The starting design is a nanobody that rests against helices, loops and strands of a bacterial L-rhamnose mutarotase, with its CDR3 loop making the widest range of contacts.

Target: MAESIRKAFVLKLKPDALEQYIHWHDNIWPELQQEIARQGIAEITLFQLDDMVFLHSRVTDAAAWTRLWNSDVHHRWGELMNPLMHYRDDGVVDSRELREIWHFTPAAAS

Starting nanobody: QVQLVESGGGLVQAGGSLRLSCAASESILSSYGMGWFRQAPGPEREFVATILSSNDRTYYRNSVKGRFTISRDNAKNTVYLQMNNMKPEDTAVYYCAAITWISGEPFGWRIYWGQGTQVTVSS

Co-folded model of the target and the binder:
Amino acid sequence: MAESIRKAFVLKLKPDALEQYIHWHDNIWPELQQEIARQGIAEITLFQLDDMVFLHSRVTDAAAWTRLWNSDVHHRWGELMNPLMHYRDDGVVDSRELREIWHFTPAAAS
Amino acid sequence: QVQLVESGGGLVQAGGSLRLSCAASESILSSYGMGWFRQAPGPEREFVATILSSNDRTYYRNSVKGRFTISRDNAKNTVYLQMNNMKPEDTAVYYCAAITWISGEPFGWRIYWGQGTQVTVSS
């Protein structure tokens, strides 16, 4: 009966950071994988265009990402990712949540 | 507020060594990731080195591996960059950075910058 929720974000990388970004994800820490699962993030896909990375995810509830971001292992992951990110003038990582504007599943219920 | 003050910059001959220091205004080194970036005349600040808050793992830009070492002394609330076998292409303003997070933003990563120290490597 539970229906999954979608959450999406865009992040901006520094120039020439993409290869290293991919490398770290290909070698993602087992402890981070475990925390992602524990917090209810069932699927993450990353798409790239220019300096942007688009993250699409399926989550069990609306707070799943907030719980991950507040975890100790994700804080340590952020320290690893930090050199790769673009930062706004106020020093905050250049990222935004994307608003879902349409969703369609062909299976019908009646 | 977090303030970072770099020192130890100056003029050095190619092949020489310098050690940069970064004093933090607060006791943050055990809680924050720390790093060094640099900016040559021209475009953006480039990553040089980082040291993780929890386990002291270090990561380096490929062009400085084996020549530069980042370290920290939590008792002195200071981060260091030891730069050996320096080359003219290392000439830049070097910035200390403190890395943490804030709530209420996606991913929430936050960086604080020092004001920079000039390093010039002459041939």
């Amino acid at each position: 009966m539970a229906e999954s929720i979608r959450k999406a974000f865009v992040l901006k990388l520094k120039p020439d950071a993409l290869e290293q970004y991919i490398h770290w994800h290909d070698n993602i820490w087992p402890e981070l994988q475990q925390e992602i699962a524990r917090q209810g993030i069932a699927e993450i896909t990353l798409f790239q265009l220019d300096d942007m990375v688009f993250l699409h995810s399926r989550v069990t509830d609306a707070a799943a990402w907030t719980r991950l971001w507040n975890s100790d292992v994700h804080h340590r992951w952020g320290e690893l990712m930090n050199p790769l990110m673009h930062y706004r003038d106020d020093g905050v990582v250049d990222s935004r949540e994307l608003r879902e504007i349409w969703h369609f599943t062909p299976a019908a219920a009646s | 507020q977090v303030q970072l003050v770099e020192s130890g910059g100056g003029l050095v001959q190619a092949g020489g060594s310098l050690r940069l220091s970064c004093a933090a205004s607060e006791s943050i080194l055990s809680s924050y990731g720390m790093g060094w970036f640099r900016q040559a005349p021209g475009p953006e600040r480039e990553f040089v080195a980082t040291i993780l808050s929890s386990n002291d793992r270090t990561y380096y830009r490929n062009s400085v591996k084996g020549r530069f070492t980042i370290s920290r002394d939590n008792a002195k609330n200071t981060v260091y960059l030891q730069m050996n076998n320096m080359k003219p292409e290392d000439t830049a303003v070097y910035y200390c950075a403190a890395i943490t997070w804030i709530s209420g933003e996606p991913f929430g990563w936050r960086i604080y910058w020092g004001q920079g120290t000039q390093v010039t490597v002459s041939s």

Residues are numbered sequentially along each chain, not by an antibody scheme. The binder's CDR2 lies along the target helix bearing Glu79, and its framework touches target Lys14, Pro15 and Pro83. In CDR3, Pro106 and Phe107 meet a hydrophobic patch around target Phe9 and Trp69, while Trp109 and Ile111 form backbone hydrogen bonds with target Val93 and Gly91.

All structures and binding changes here are computed, not measured. Each mutant is built on the best design so far, the baseline, and compared with it.

## Mutant 1: Positions 33 and 110

In Gly33Asn + Arg110Gln, the CDR1 glycine only grazes target Glu79, while the arginine touches Gly91 and hydrogen-bonds to the Asp90 backbone. The mutant is predicted to outbind the starting design, and becomes the baseline.

Asn33 hydrogen-bonds to target Asn82 and the Glu79 backbone, and Gln110 to the backbones of Asp90 and Gly91. These additions may outweigh lost contacts, including binder Glu105's salt bridge to target Arg88.

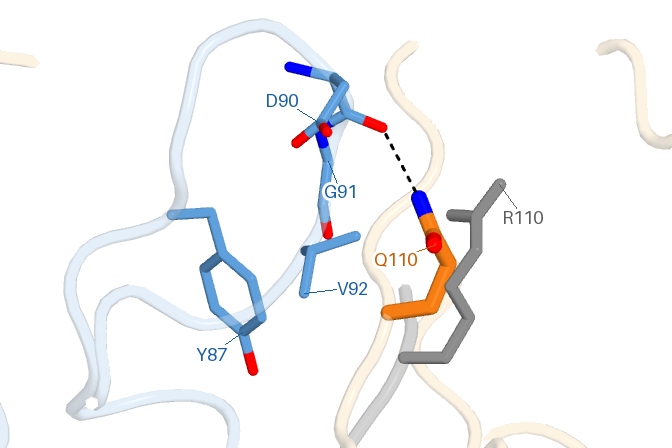
Arg110Gln beside target Asp90, Gly91 and Val92, with the old side chain gray, the new one orange and target residues blue. Here and below, any dashes link polar atoms that lie close in one sampled model; the text follows the consensus of the predictions, so the two can differ.

## Mutant 2: Positions 54 and 106

Ser54Trp + Pro106Gln replaces a serine bonded to target Glu79 and a proline nestled against Phe9, Trp69 and Arg96. In silico, this looks like a major downgrade.

No reliable binding pose emerges. Tryptophan may crowd the helix, or polar glutamine may suit the aromatic patch poorly.

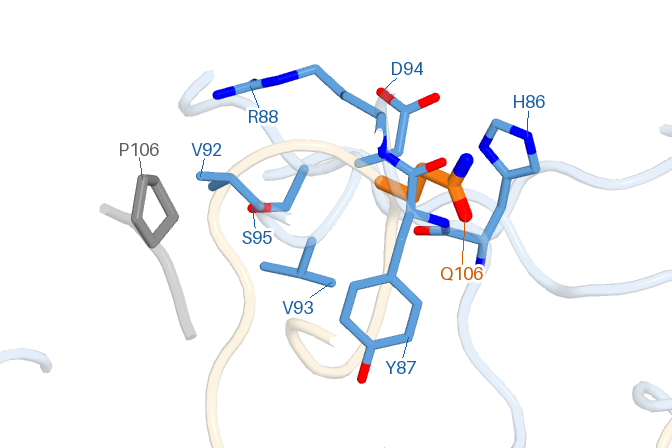
Pro106Gln overlaid on the baseline pose, near target Arg88, Val92 and Ser95.

## Mutant 3: Positions 52, 101 and 103

Next is Leu52Gly + Trp101Tyr + Ser103Ala. The leucine touches target Glu79, the tryptophan lies against Trp69, Asn70 and His75, and the serine has no lasting contact. We'd expect stronger binding than the baseline's, so all three swaps carry forward.

Tyr101 keeps those neighbors and adds a hydrogen bond to target Asn70, a plausible source of the gain. Gly52 and Ala103 make little or no contact, though indirect effects remain possible.

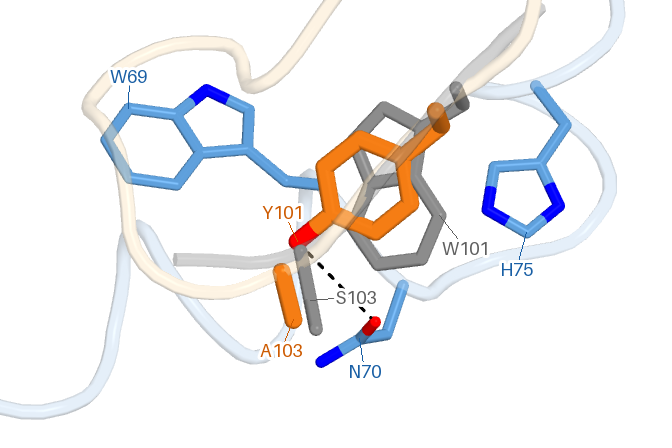
Trp101Tyr and Ser103Ala, with target Trp69, Asn70 and His75.

## Mutant 4: Positions 53, 59 and 107

Ser53His + Tyr59Met + Phe107Ile alters three footholds: hydrogen bonds to target Glu79, packing against Trp24 and Leu80, and packing against Phe9, Leu11 and Trp69, respectively. Predicted affinity declines sharply.

The model finds no convincing pose. Isoleucine may fill the aromatic patch less well than phenylalanine, but any of the three could be responsible.

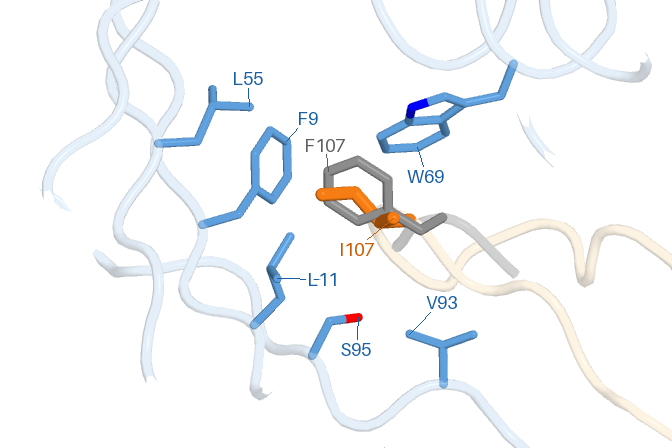
Phe107Ile among target Phe9, Leu11, Leu55 and Trp69.

## Mutant 5: Positions 59, 106 and 108

In Tyr59Asp + Pro106Ile + Gly108Phe, the tyrosine covers target Trp24 and Leu80, the proline contacts Phe9 and Ser95, and the glycine brushes Val93. The mutant is predicted to fall far short of the baseline.

Its placement is uncertain. Aspartate brings charge to a greasy site, and replacing both proline and glycine could reshape CDR3.

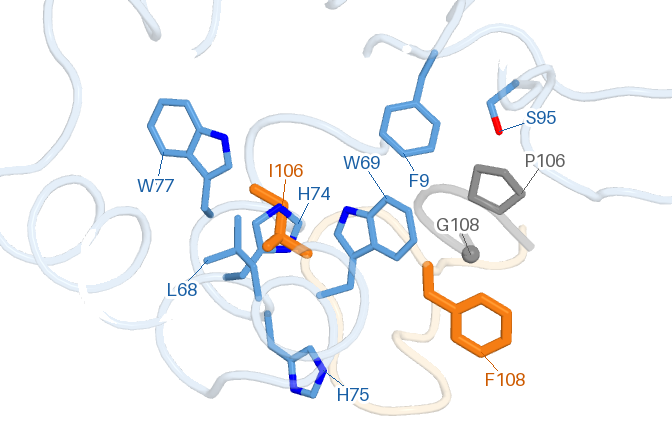
Pro106Ile and Gly108Phe overlaid on the baseline pose, near target Phe9, Trp69 and His74.

## Mutant 6: Positions 33, 99 and 105

Asn33His + Ile99Val + Glu105Ser changes the asparagine bonded to target Glu79 and Asn82, an isoleucine touching Asn82, and a glutamate skimming Trp69 and Val92. Computationally, it looks like a big step down.

His33 keeps the Asn82 bond but not the one to Glu79's backbone, and binder Ser53 loses its Glu79 bonds too. The other swaps leave contacts similar, so a loosened hold on Glu79 is a likely contributor.

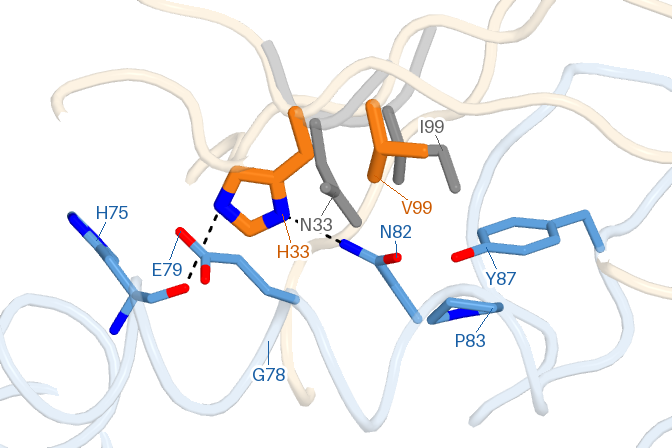
Asn33His and Ile99Val beside target Glu79, Asn82 and Pro83.

## Mutant 7: Positions 59 and 106

Tyr59His + Pro106Arg replaces the tyrosine on target Trp24 and Leu80 and the proline at Phe9 and Ser95. We'd expect much weaker binding.

His59 gains a hydrogen bond to target Glu79 but leaves Trp24. Arg106 gives up the proline's contacts and sits near target Arg88, where the two positive charges probably repel.

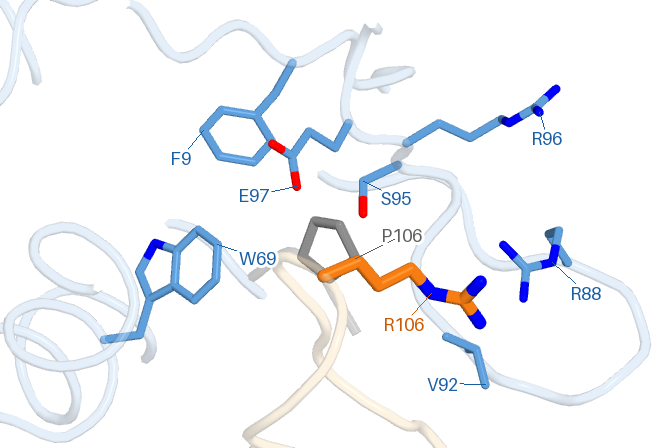
Pro106Arg with target Phe9, Arg88 and Ser95.

## Mutant 8: Positions 59, 109 and 111

In Tyr59Phe + Trp109Leu + Ile111Asn, the tyrosine contacts target Trp24 and Leu80, the tryptophan spreads across Gly78, Met81, Asn82, Met85, Tyr87 and Val93, and the isoleucine meets Tyr87 and Gly91. Modelled affinity drops steeply.

There is no dependable pose to inspect. Leucine probably cannot span the tryptophan's broad site, and asparagine sacrifices nonpolar surface next door.

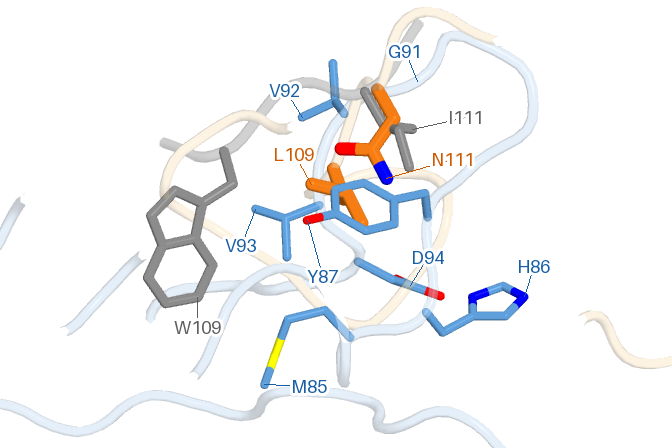
Trp109Leu and Ile111Asn overlaid on the baseline pose, near target Met85, Tyr87 and Val93.

## Mutant 9: Positions 101, 110 and 111

Tyr101Arg + Gln110Arg + Ile111Arg replaces residues contacting target Trp69, Asn70 and His75; Asp90, Gly91 and Val92; and Tyr87 and Gly91, respectively. The mutant is predicted to underperform the baseline badly.

Arg101 still hydrogen-bonds to target Asn70, so that bond alone is not enough. Arg110 and Arg111 both lose packing against Gly91, and binder Pro106 loses its bond to target Ser95. The added charge may unsettle CDR3.

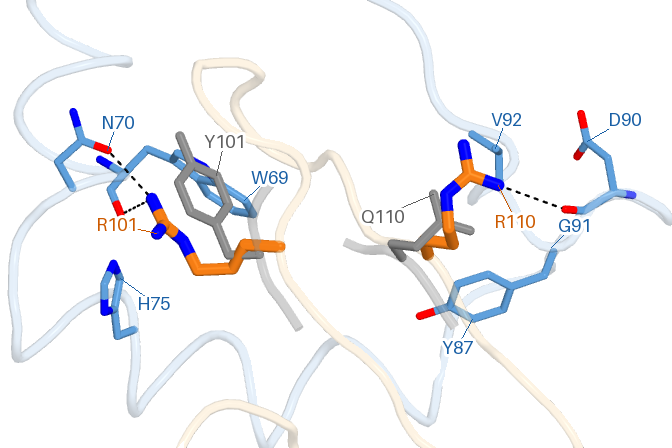
Tyr101Arg and Gln110Arg, with target Trp69, Asn70, Asp90 and Gly91.

## Mutant 10: Positions 57, 109 and 110

In Arg57Tyr + Trp109Gln + Gln110Val, the arginine sits near like-charged target Arg76, the tryptophan lies among Met81, Met85 and Val93, and the glutamine bonds to Asp90 and Gly91. In silico, this is a severe downgrade.

No trustworthy pose results. Any relief from charge repulsion may be swamped by putting a polar side chain in the tryptophan's largely hydrophobic site.

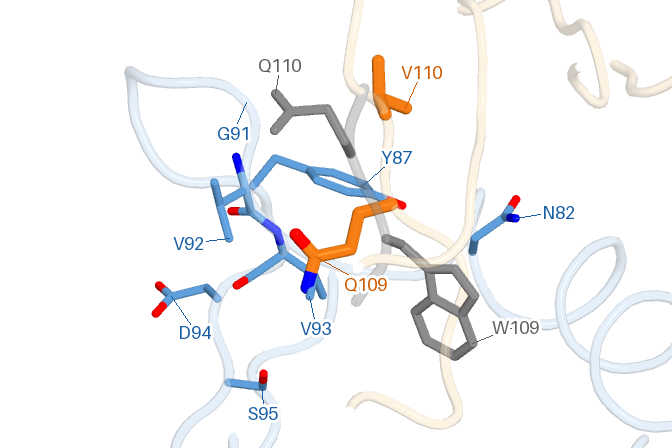
Trp109Gln and Gln110Val overlaid on the baseline pose, near target Tyr87, Gly91 and Val93.

## Mutant 11: Positions 52 and 101

Gly52Ser + Tyr101His changes a glycine just reaching target Glu79 and the tyrosine against Trp69, Asn70 and His75. We'd expect weaker binding than the baseline's.

Ser52 adds a hydrogen bond to target Glu79, but His101 only grazes Trp69 and Asn70. The smaller ring seems too short for this site.

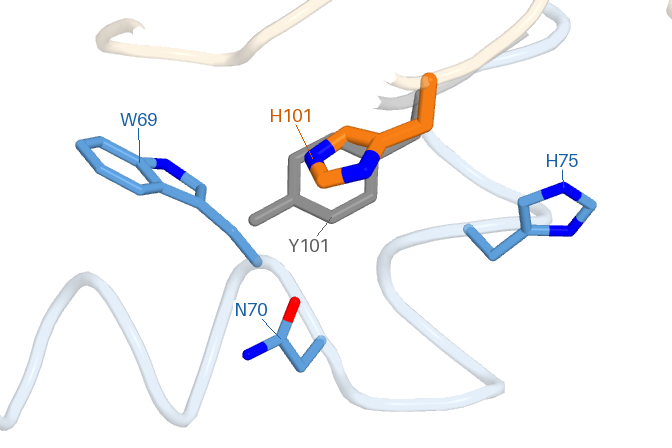
Tyr101His beside target Trp69, Asn70 and His75.

## Mutant 12: Positions 59, 106 and 111

Tyr59Ile + Pro106Tyr + Ile111Tyr swaps the side chains resting on target Trp24 and Leu80, on Phe9, and on Tyr87 and Gly91, respectively. Predicted affinity falls a long way.

The model cannot place this mutant with confidence. Two new tyrosines may be too bulky for CDR3's fit, though no contacts are available to confirm that.

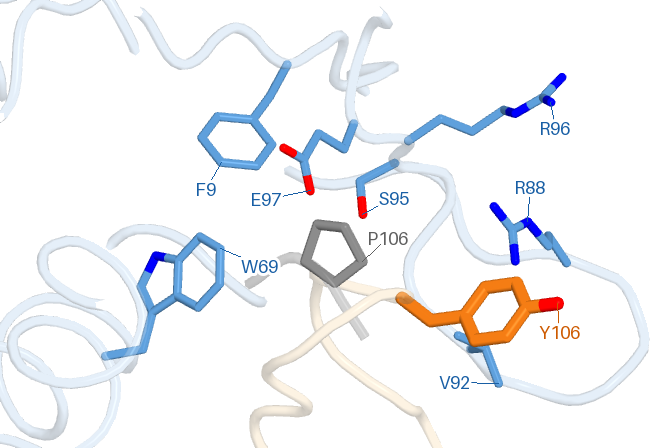
Pro106Tyr overlaid on the baseline pose, near target Phe9, Trp69 and Arg96.

## Mutant 13: Positions 33, 101 and 110

Asn33Gly + Tyr101Phe + Gln110Arg replaces three hydrogen-bonding residues, whose target partners are Glu79 and Asn82, Asn70, and Asp90 and Gly91, respectively. The mutant is predicted to underperform the baseline.

All those bonds disappear. Phe101 still leans on target Trp69 and Asn70 but lacks tyrosine's hydroxyl, Gly33 has no steady partner, and Arg110 makes only glancing contact. The combined polar losses probably explain the decline.

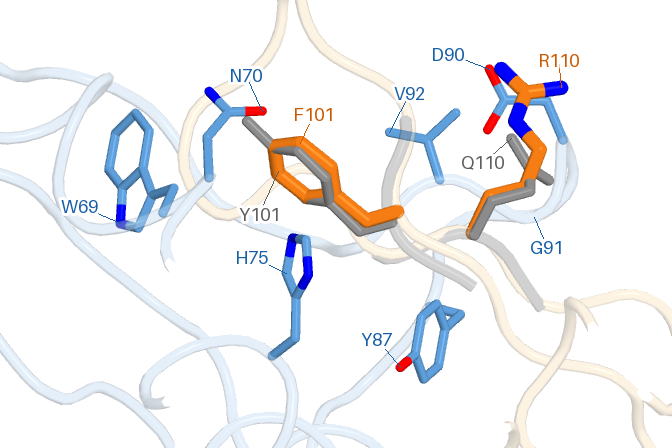
Tyr101Phe and Gln110Arg, with target Trp69, Asn70, Asp90 and Gly91.

## Mutant 14: Positions 99, 105 and 107

In Ile99Tyr + Glu105Trp + Phe107Ser, the isoleucine touches target Asn82, the glutamate skims Trp69 and Val92, and the phenylalanine sits against Phe9, Leu11 and Trp69. The calculation points to a large downgrade.

The pose is unresolved. Serine would leave the hydrophobic patch uncovered, and the new rings may not fit.

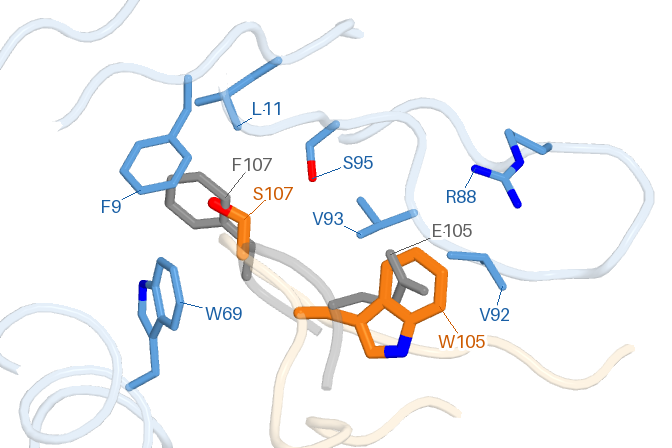
Phe107Ser and Glu105Trp near target Phe9, Leu11, Trp69 and Val92.

## Mutant 15: Positions 33, 101 and 111

Asn33Ser + Tyr101Arg + Ile111Arg changes the residues bonded to target Glu79 and Asn82, to Asn70, and to Gly91, respectively. We'd expect far weaker binding.

Ser33 loses both hydrogen bonds, and Arg101 bonds to target Trp69's backbone instead of Asn70. Arg111 keeps its backbone bond but packs less. This arginine pair also appears in mutant 9, suggesting at least one is a poor fit.

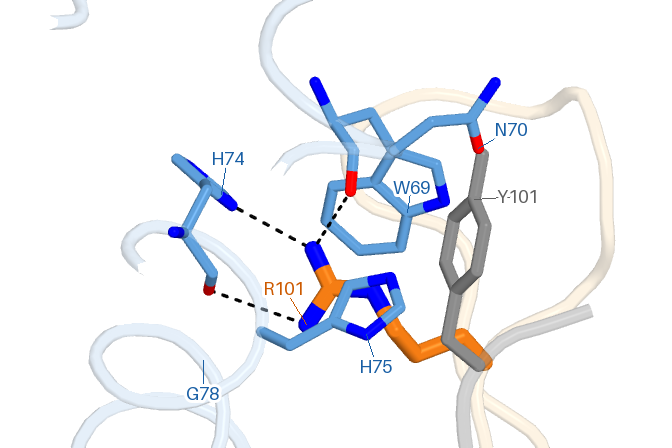
Tyr101Arg with target Trp69, Asn70 and His75.

## Mutant 16: Positions 57, 107 and 111

In Arg57Val + Phe107Trp + Ile111Tyr, the arginine neighbors target Arg76, the phenylalanine contacts Phe9, Leu11 and Trp69, and the isoleucine meets Tyr87 and Gly91. Computed affinity declines heavily.

No credible pose is found. Both CDR3 swaps add aromatic bulk, hinting that size matters as well as hydrophobicity.

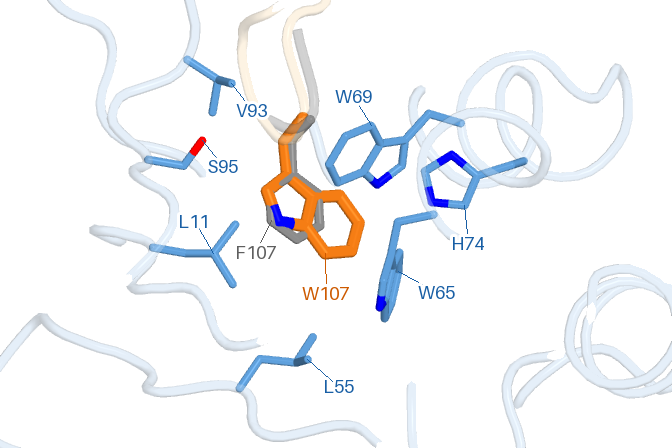
Phe107Trp among target Leu11, Leu55, Trp65 and Trp69.

## Mutant 17: Positions 50, 59 and 110

Thr50Ser + Tyr59Leu + Gln110Arg replaces a threonine touching target Pro83, the tyrosine on Trp24 and Leu80, and the glutamine bonded to Asp90 and Gly91. The mutant is predicted to outbind the baseline, and takes its place.

Leu59 keeps both hydrophobic partners, while binder Arg57 trades its proximity to target Arg76 for packing against Trp29. That rearrangement may help, since Ser50 and Arg110 both make less contact than their predecessors, but no swap is isolated.

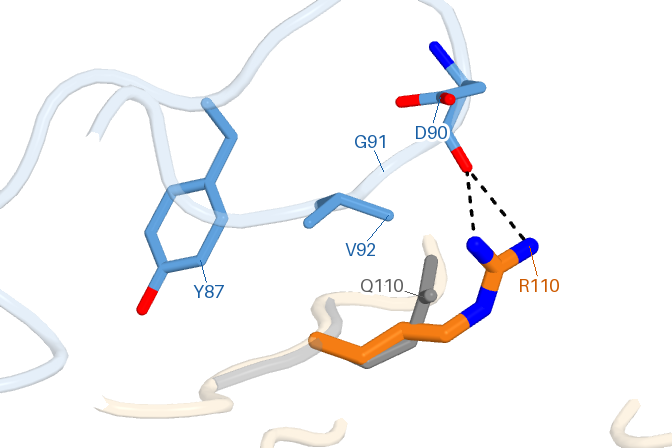
Gln110Arg beside target Tyr87, Asp90, Gly91 and Val92.

## Mutant 18: Positions 33, 54 and 59

In Asn33Phe + Ser54Gly + Leu59Ile, the asparagine bonds to target Glu79 and Asn82, the serine brushes Arg76 and Glu79, and the leucine contacts Trp24 and Leu80. In silico, this looks like a substantial downgrade.

Phe33 lies against target Glu79, Asn82 and Pro83 without hydrogen-bonding, Ile59 loses Trp24, and Gly54 barely reaches Glu79. The new packing apparently cannot repay those losses.

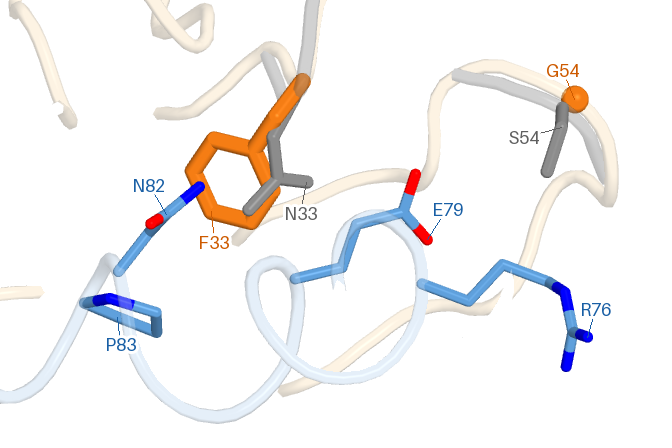
Asn33Phe and Ser54Gly with target Arg76, Glu79, Asn82 and Pro83.

## What this target wants

Mutant 17 is the best design overall, with a confidently modelled interface and far stronger predicted binding than the start. It carries Gly33Asn + Thr50Ser + Leu52Gly + Tyr59Leu + Trp101Tyr + Ser103Ala, with position 110 back to arginine.

Final nanobody: QVQLVESGGGLVQAGGSLRLSCAASESILSSYNMGWFRQAPGPEREFVASIGSSNDRTLYRNSVKGRFTISRDNAKNTVYLQMNNMKPEDTAVYYCAAITYIAGEPFGWRIYWGQGTQVTVSS

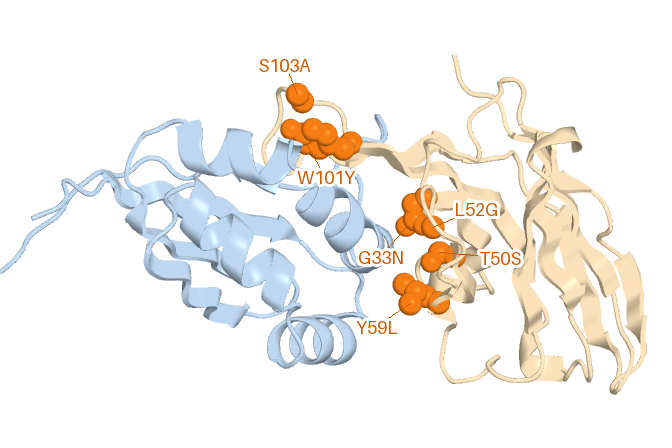
The final complex, with the target pale blue, the binder pale orange and side chains that differ from the start as orange spheres.

Because swaps always came in groups, single-position preferences are inferences. The predictions favor keeping CDR3's hydrophobic core: Pro106 and Phe107 at target Phe9, Trp109 across Met81, Met85 and Val93, and Ile111 against Tyr87. Every mutant that alters any of these scores far worse.

Around that core, they favor compact polar residues, Asn33 and Ser53, for hydrogen bonds at target Glu79 and Asn82. Position 101 suits tyrosine, which combines a ring against target Trp69 with a bond to Asn70. Position 59 suits a nonpolar side chain reaching both target Trp24 and Leu80, as leucine does, while 110 accommodates arginine or glutamine.

The predictions argue against shrinking or enlarging the core side chains, placing arginine at 101, 106 or 111, and trading Asn33's hydrogen bonds for bulk.